The target is a GIY-YIG nuclease family protein from Bacteroidota.

Target sequence: MNCCYIIYSSKLKKFYTGITQENVENRIAMHNTSGYGNHYTSQGDDWTLFVVINCVSLSQAMKIEKHIKSMKSAQYIKNLQKYSEMRAKLLERYR

Starting minibinder sequence: MDDEYDYDYLSPKDRLFNELADLAMQSGNPTVRSLFASIMASGDLDEDDLRREIAEFRRLLAAW

No measurement stands behind what follows; every structure and every outcome is a computed prediction.

The first trial introduces D3Y and K13R into the binder. Asp3, in the N-terminal loop, has no lasting contact with the target, and Lys13, in helix 1, only grazes target Met71. Predicted affinity is higher, and this variant becomes the running best. Tyr3 lies against target Lys69 and Lys72, and Arg13 hydrogen-bonds to the backbone of target Met71. The ring's broad surface or the guanidinium group's hydrogen bond could each account for the gain.

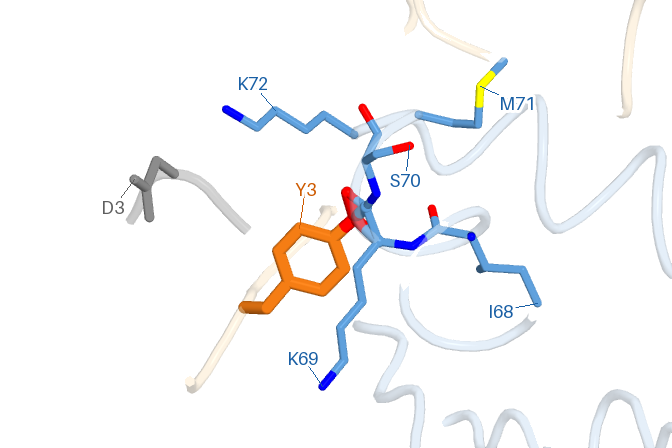
D3Y near target Lys69 and Lys72, with the old binder laid onto the new pose, the old side chain gray, the new one orange and target residues blue. Dashes in these pictures mark polar contacts in a single prediction; the text follows the consensus of the predictions, so the two can differ.

Trial 2 pairs D14E with M25E in helix 1. Asp14 hydrogen-bonds to target Ser73 and rests against Gln75, while the binder's Met25 leans on target Tyr83 and Glu85. Predicted affinity is far lower, and the pair is dropped. No reliable bound arrangement emerges. The longer Glu14 may spoil the hydrogen-bond geometry, or Glu25 may be repelled by target Glu85.

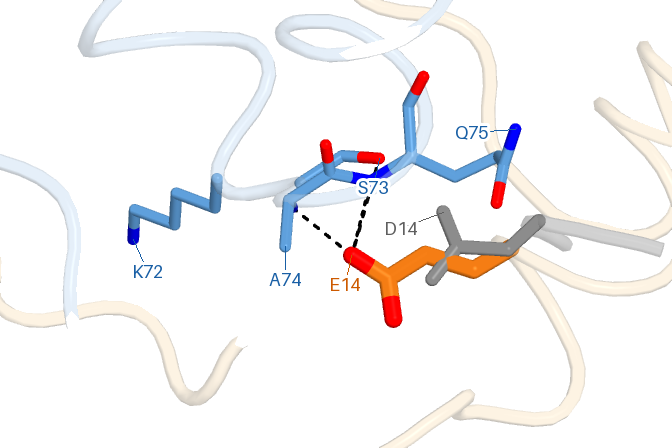
D14E beside target Ser73, Ala74 and Gln75.

The loop substitutions D6N and Y7A make up trial 3. Asp6 brushes target Lys13 and Ala74. Tyr7 packs against target Tyr8, Lys13, Phe15 and Lys78, and its backbone hydrogen-bonds to both lysines. The pair gives higher predicted affinity and is kept. Asn6 stays peripheral, and Ala7 retains both hydrogen bonds and all the packing except that on target Lys78. The ring therefore seems dispensable, although these contacts do not explain the improvement.

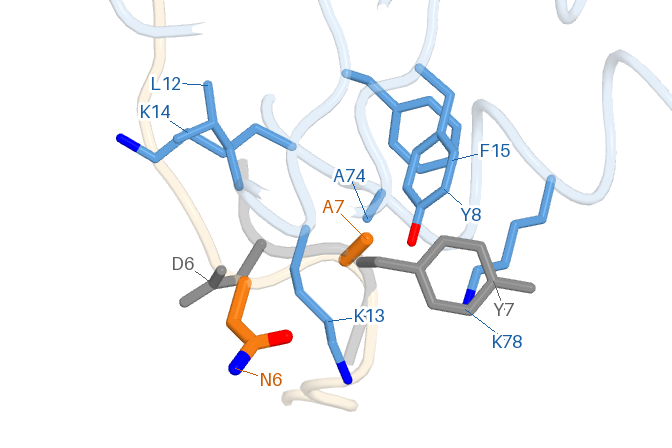
Y7A and D6N with target Tyr8, Lys13, Phe15 and Lys78.

Trial 4 combines D8H in the loop with R33Q in helix 2. Asp8 forms a salt bridge with target Lys13, and Arg33 just reaches target Glu85. The running best stands, because predicted affinity is much lower. The variant cannot be placed on the target with confidence. Each substitution removes a charge that faces an opposite one, so poorer electrostatic matching is a possible cause.

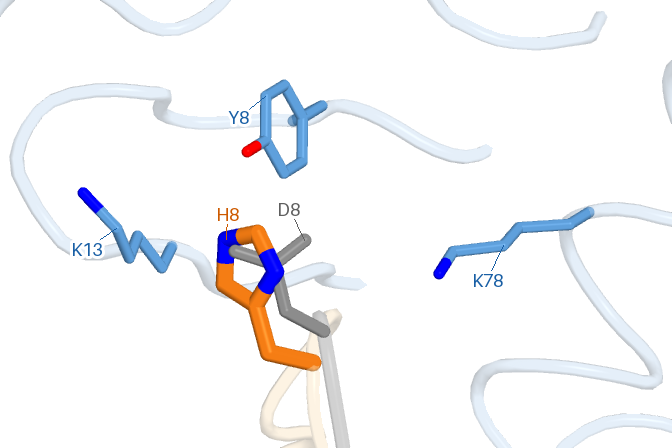
D8H near target Tyr8, Lys13 and Lys78.

In trial 5, the substitutions are A7L and F36E. Ala7 sits against target Tyr8, Lys13 and Phe15, and Phe36, in helix 2, against target Met86. Predicted affinity is far lower, no dependable complex is modelled, and neither is kept. Position 7 has already accommodated tyrosine, so leucine's size alone is an unlikely explanation. Suspicion falls more on Glu36, which puts a charge where an aromatic ring met a nonpolar side chain.

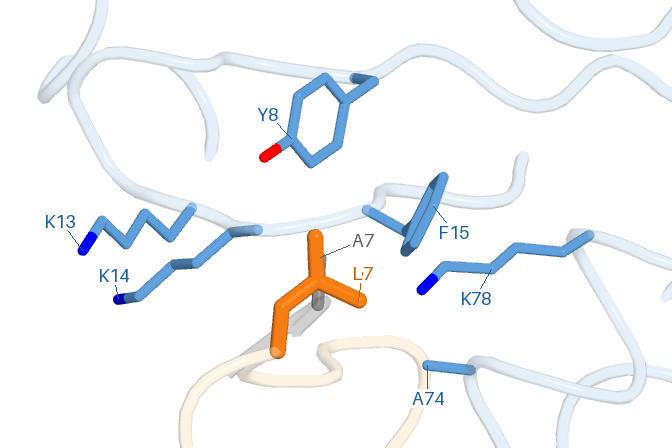
A7L among target Tyr8, Lys13, Phe15 and Lys78.

Trial 6 tests Y5H with D22E. The loop's Tyr5 lies along target Lys72, Ser73 and Ala74, while Asp22, in helix 1, grazes target Tyr83. Predicted affinity is essentially unchanged, and the running best is retained. His5 makes only faint contact with target Lys13, Lys14, Phe15 and Tyr40, and Glu22 has no steady partner. The binder's Tyr3 picks up packing against target Lys72, which may offset the loss of Tyr5.

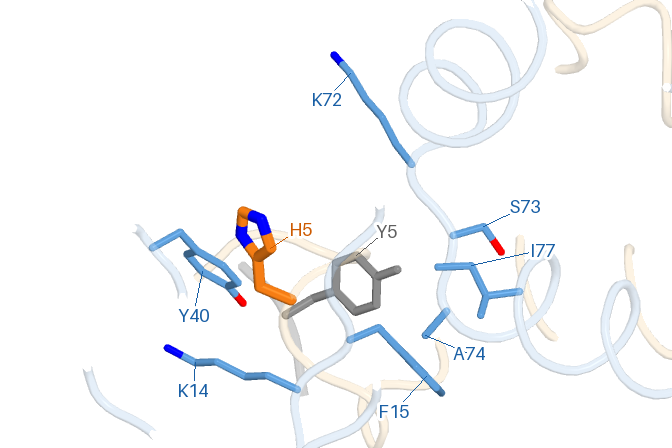
Y5H with target Phe15, Tyr40, Lys72, Ser73 and Ala74.

Trial 7 brings E4L in the loop and N18D in helix 1. Glu4 touches target Tyr40, and Asn18 hydrogen-bonds to target Gln75 and Asn79. With predicted affinity higher, both substitutions are carried forward. Leu4 nestles among target Lys14, Tyr16, Tyr40 and Trp47, and the binder's Tyr5 gains hydrogen bonds to the backbones of target Phe15 and Lys69. Asp18 still rests on target Gln75 but lacks the hydrogen bonds of Asn18. Leucine's fit to a largely aromatic patch seems the likelier benefit, though it is not tested alone.

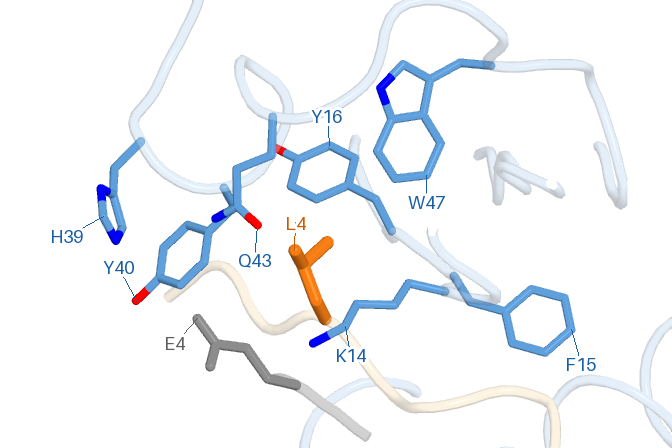
E4L among target Lys14, Tyr16, Tyr40 and Trp47.

M25T and Q26E alter neighbouring residues of helix 1 in trial 8. Met25 packs against target Tyr83, whereas Gln26 has no persistent contact. The variant has much lower predicted affinity and is set aside. Thr25 still meets target Tyr83 and Glu26 finds no partner, but the binder's Asp14 and Phe17 each lose an interaction with target Gln75. Threonine is short, branched near the backbone and less suited to helices, so it may disturb how helix 1 sits.

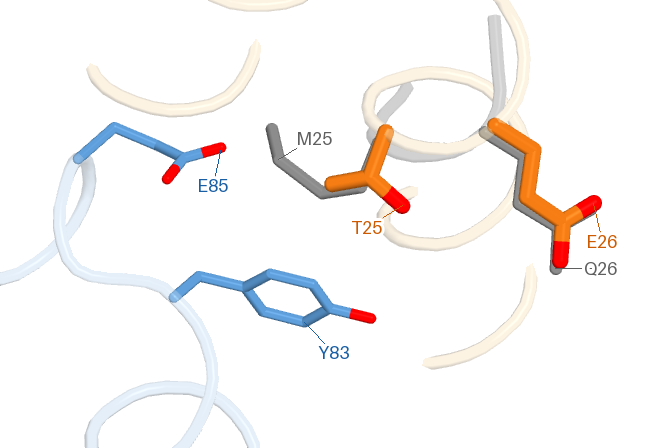
M25T and Q26E beside target Tyr83 and Glu85.

Trial 9 makes D14L and A21P, also in helix 1. Asp14 hydrogen-bonds to target Ser73 and the backbone of Gln75, and Ala21 lightly touches target Asn79 and Tyr83. Predicted affinity comes out far lower, so both are discarded. The binder has no trustworthy placement. Leucine's side chain cannot make aspartate's hydrogen bonds, and proline tends to break a helix; either could be enough.

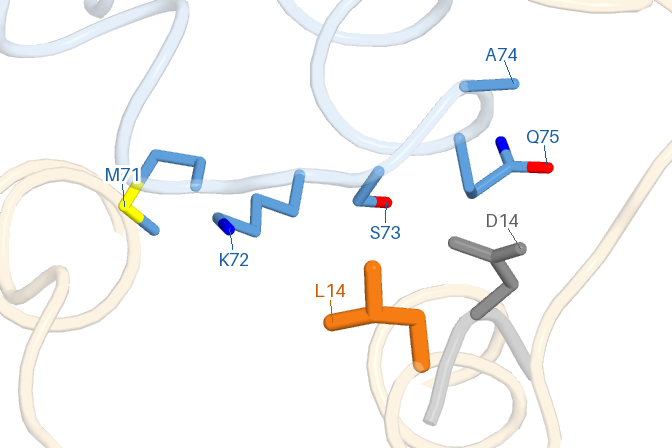
D14L near target Ser73 and Gln75, with the variant laid onto the earlier design's pose.

Trial 10 introduces D8K and A41K. The loop's Asp8 rests against target Lys13. Ala41, in helix 2, fits against target Lys89 and Arg93, with its backbone hydrogen-bonded to target Arg93 and Tyr94. The result is a far lower predicted affinity, and the running best stays. The binder adopts a different pose, in which neither new lysine holds a contact. Both add positive charge beside basic target residues, so repulsion is plausible, as is crowding at position 41.

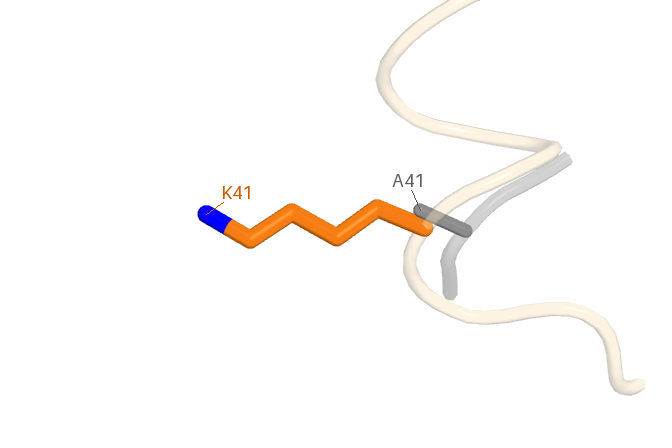
A41K, with the old binder laid onto the new pose.

D8W and F17L are tried together in trial 11. Asp8 contacts target Lys13, and Phe17, in helix 1, spreads across target Met71, Ser73, Gln75 and Tyr76. Predicted affinity stays about level, and the pair is not adopted. Trp8 packs against target Lys13, suggesting that position 8 need not be acidic. Leu17 only skims the target, so either the phenylalanine's packing is not critical or the tryptophan makes up for it.

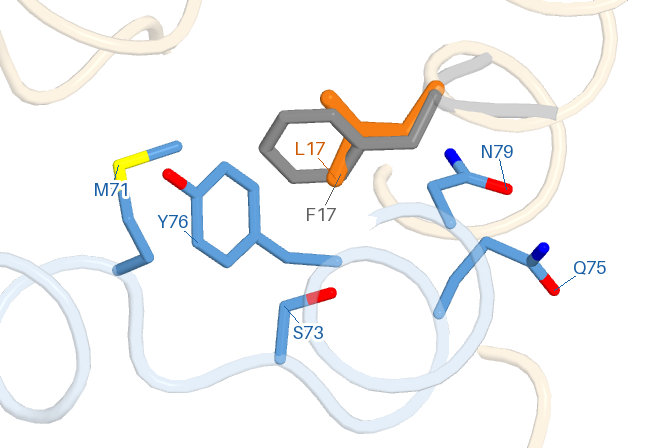
F17L with target Met71, Ser73, Gln75 and Tyr76.

Trial 12 couples Y5A with D18Y. Tyr5 lies against target Lys72 and hydrogen-bonds to the backbones of target Phe15 and Lys69, while Asp18 touches target Gln75. Predicted affinity is much lower, and the variant, whose position on the target is uncertain, is rejected. Alanine may leave the loop without the support of a ring, which histidine still offered, or tyrosine may be too bulky at position 18.

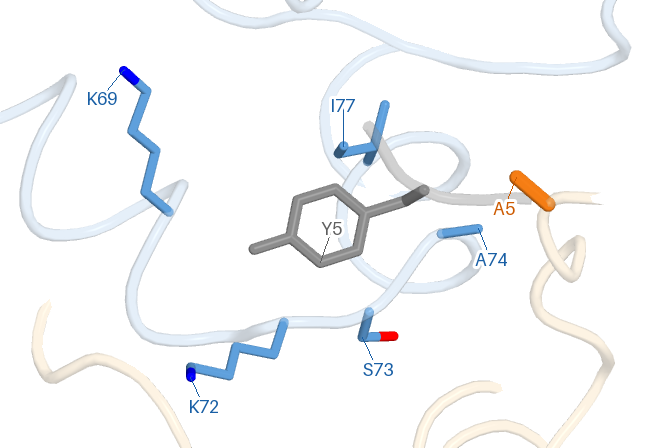
Y5A near target Lys69, Lys72 and Ile77, with the variant laid onto the earlier design's pose.

In trial 13, M25T is joined by S38D in helix 2. Met25 contacts target Tyr83, and Ser38 brushes target Lys89. Neither is retained, as predicted affinity is far lower. Asp38 forms a salt bridge with target Lys89 and Thr25 remains on target Tyr83, but Asp14 loses its hydrogen bond to the backbone of target Gln75. The same loss accompanies M25T in trial 8, which points toward the threonine.

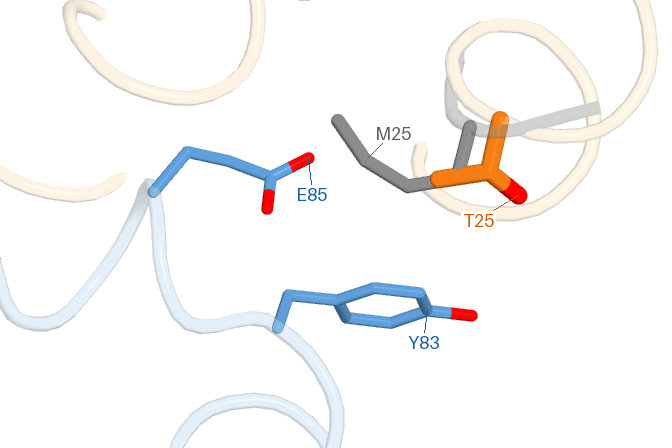
M25T next to target Tyr83 and Glu85.

Trial 14 combines Q26E with A37L. Gln26 has no stable partner, and Ala37, in helix 2, sits against target Glu85 and Lys89. Predicted affinity is higher, making this the running best. Glu26 hydrogen-bonds to target Tyr83, and Leu37 keeps alanine's contacts while also reaching target Met86. Both the hydrogen bond and the added nonpolar packing may contribute. Q26E now looks an unlikely sole cause of the decline in trial 8.

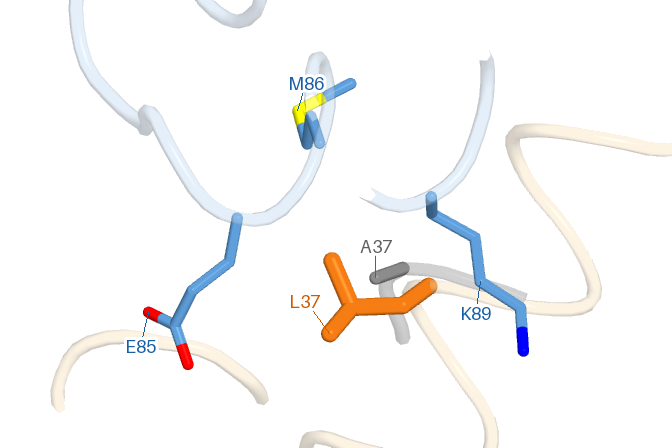
A37L with target Glu85, Met86 and Lys89.

Trial 15 pairs M25T with S34E. Met25 now lies against target Tyr83 and Glu85, and Ser34, in helix 2, makes no regular contact. Much lower predicted affinity rules the pair out. Glu34 gains a salt bridge with target Lys89, but Thr25 reaches only target Tyr83, and the binder's Arg13, Asp14 and Phe17 all lose interactions. This pattern again suggests a less well seated helix 1.

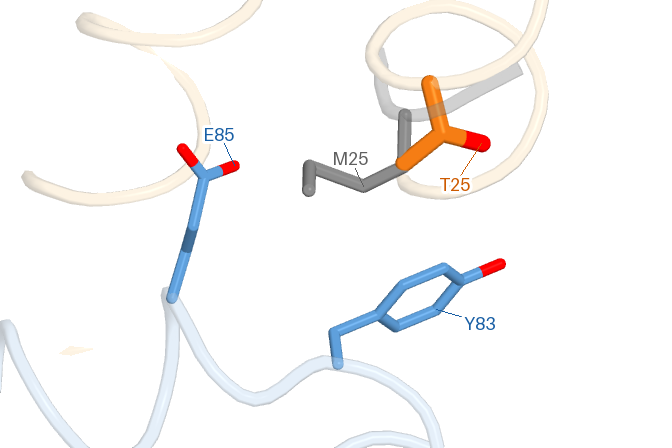
M25T shown with target Tyr83 and Glu85.

The substitutions in trial 16 are M1Q and A21T. Met1, at the start of the loop, grazes target Lys69, and Ala21 is in light contact with target Asn79 and Tyr83. Predicted affinity is lower, leaving the running best in place. Gln1 remains marginal, while Thr21 packs against both of its target neighbours and hydrogen-bonds to Asn79. These gains do not explain the decline. Threonine's low helix propensity may matter, as may the lost contact between binder Leu10 and target Gln75.

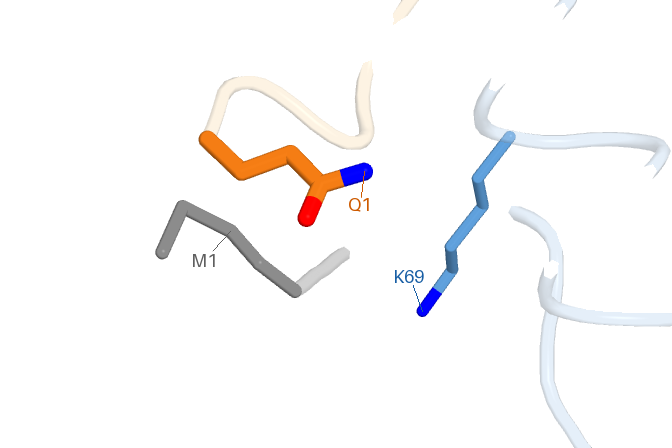
M1Q near target Lys69, with the old binder laid onto the new pose.

Trial 17 joins M25T to S42R. Met25 rests on target Tyr83 and Glu85, and Ser42, in helix 2, just reaches target His67 and Arg93. Predicted affinity is far lower, and the pair is dropped. Arg42 merely brushes target His67 and Met71. Thr25 touches only target Tyr83, and Glu26 loses its hydrogen bond to that residue. M25T is never tested alone, but a large decline with each of four different partners makes it the probable cause.

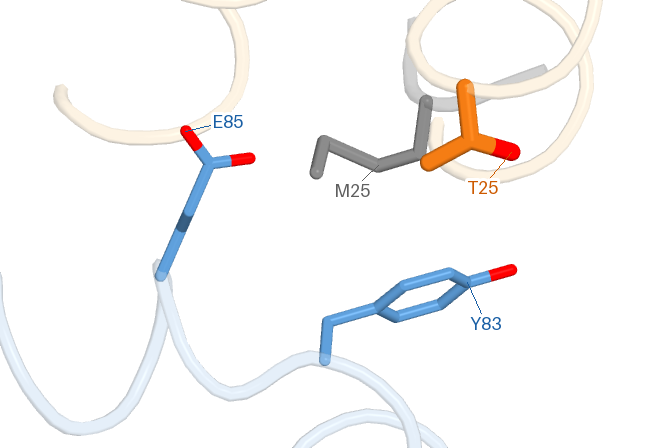
M25T alongside target Tyr83 and Glu85.

The best design overall comes from trial 14 and carries D3Y, E4L, D6N, Y7A, K13R, N18D, Q26E and A37L. Its predicted affinity is far higher than that of the starting design, and its interface is modelled with confidence.

Final sequence: MDYLYNADYLSPRDRLFDELADLAMESGNPTVRSLFLSIMASGDLDEDDLRREIAEFRRLLAAW

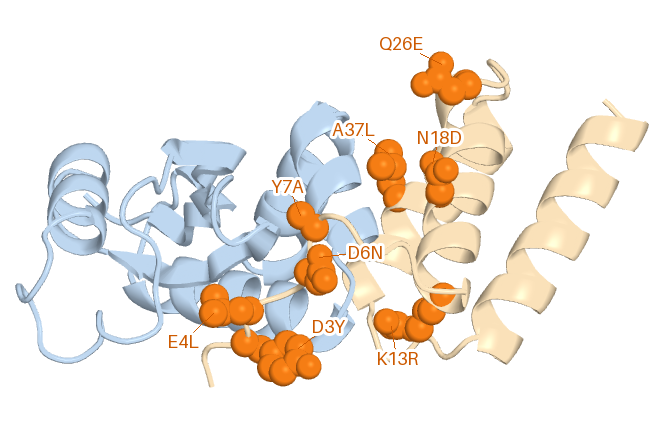
The whole final complex, with the target pale blue, the binder pale orange and side chains that differ from the start as orange spheres.

Against this target, the predictions favor a binder whose loop pairs backbone to backbone with target Lys13 and Phe15. In that loop, they favor leucine at position 4 against target Lys14 and Tyr16, and a ring at position 5, where tyrosine lies by target Lys72. Alanine suffices at position 7.

In helix 1, the favored arrangement has Arg13 bonding to the backbone of target Met71 and Lys72, and a short carboxylate, Asp14, bonding to target Ser73 and the adjoining backbone. Phe17 adds packing, though it may be replaceable. Position 25 appears to need a long, flexible, nonpolar side chain such as methionine against target Tyr83 and Glu85, with Glu26 supplying a hydrogen bond beside it. In helix 2, the hydrophobic Phe36, Leu37 and Met40 gather around target Met86, Arg33 pairs with target Glu85, and the small Ala41 presents its backbone to target Arg93 and Tyr94.

Because the substitutions come in pairs, what to avoid is inferred. The predictions disfavor threonine at binder position 25 most consistently. They also argue against replacing Asp14, and against acids at positions 25 or 36, proline or threonine at 21, and lysines facing the target's basic residues. A new salt bridge to target Lys89 does not preserve predicted affinity when the contacts of helix 1 are disturbed.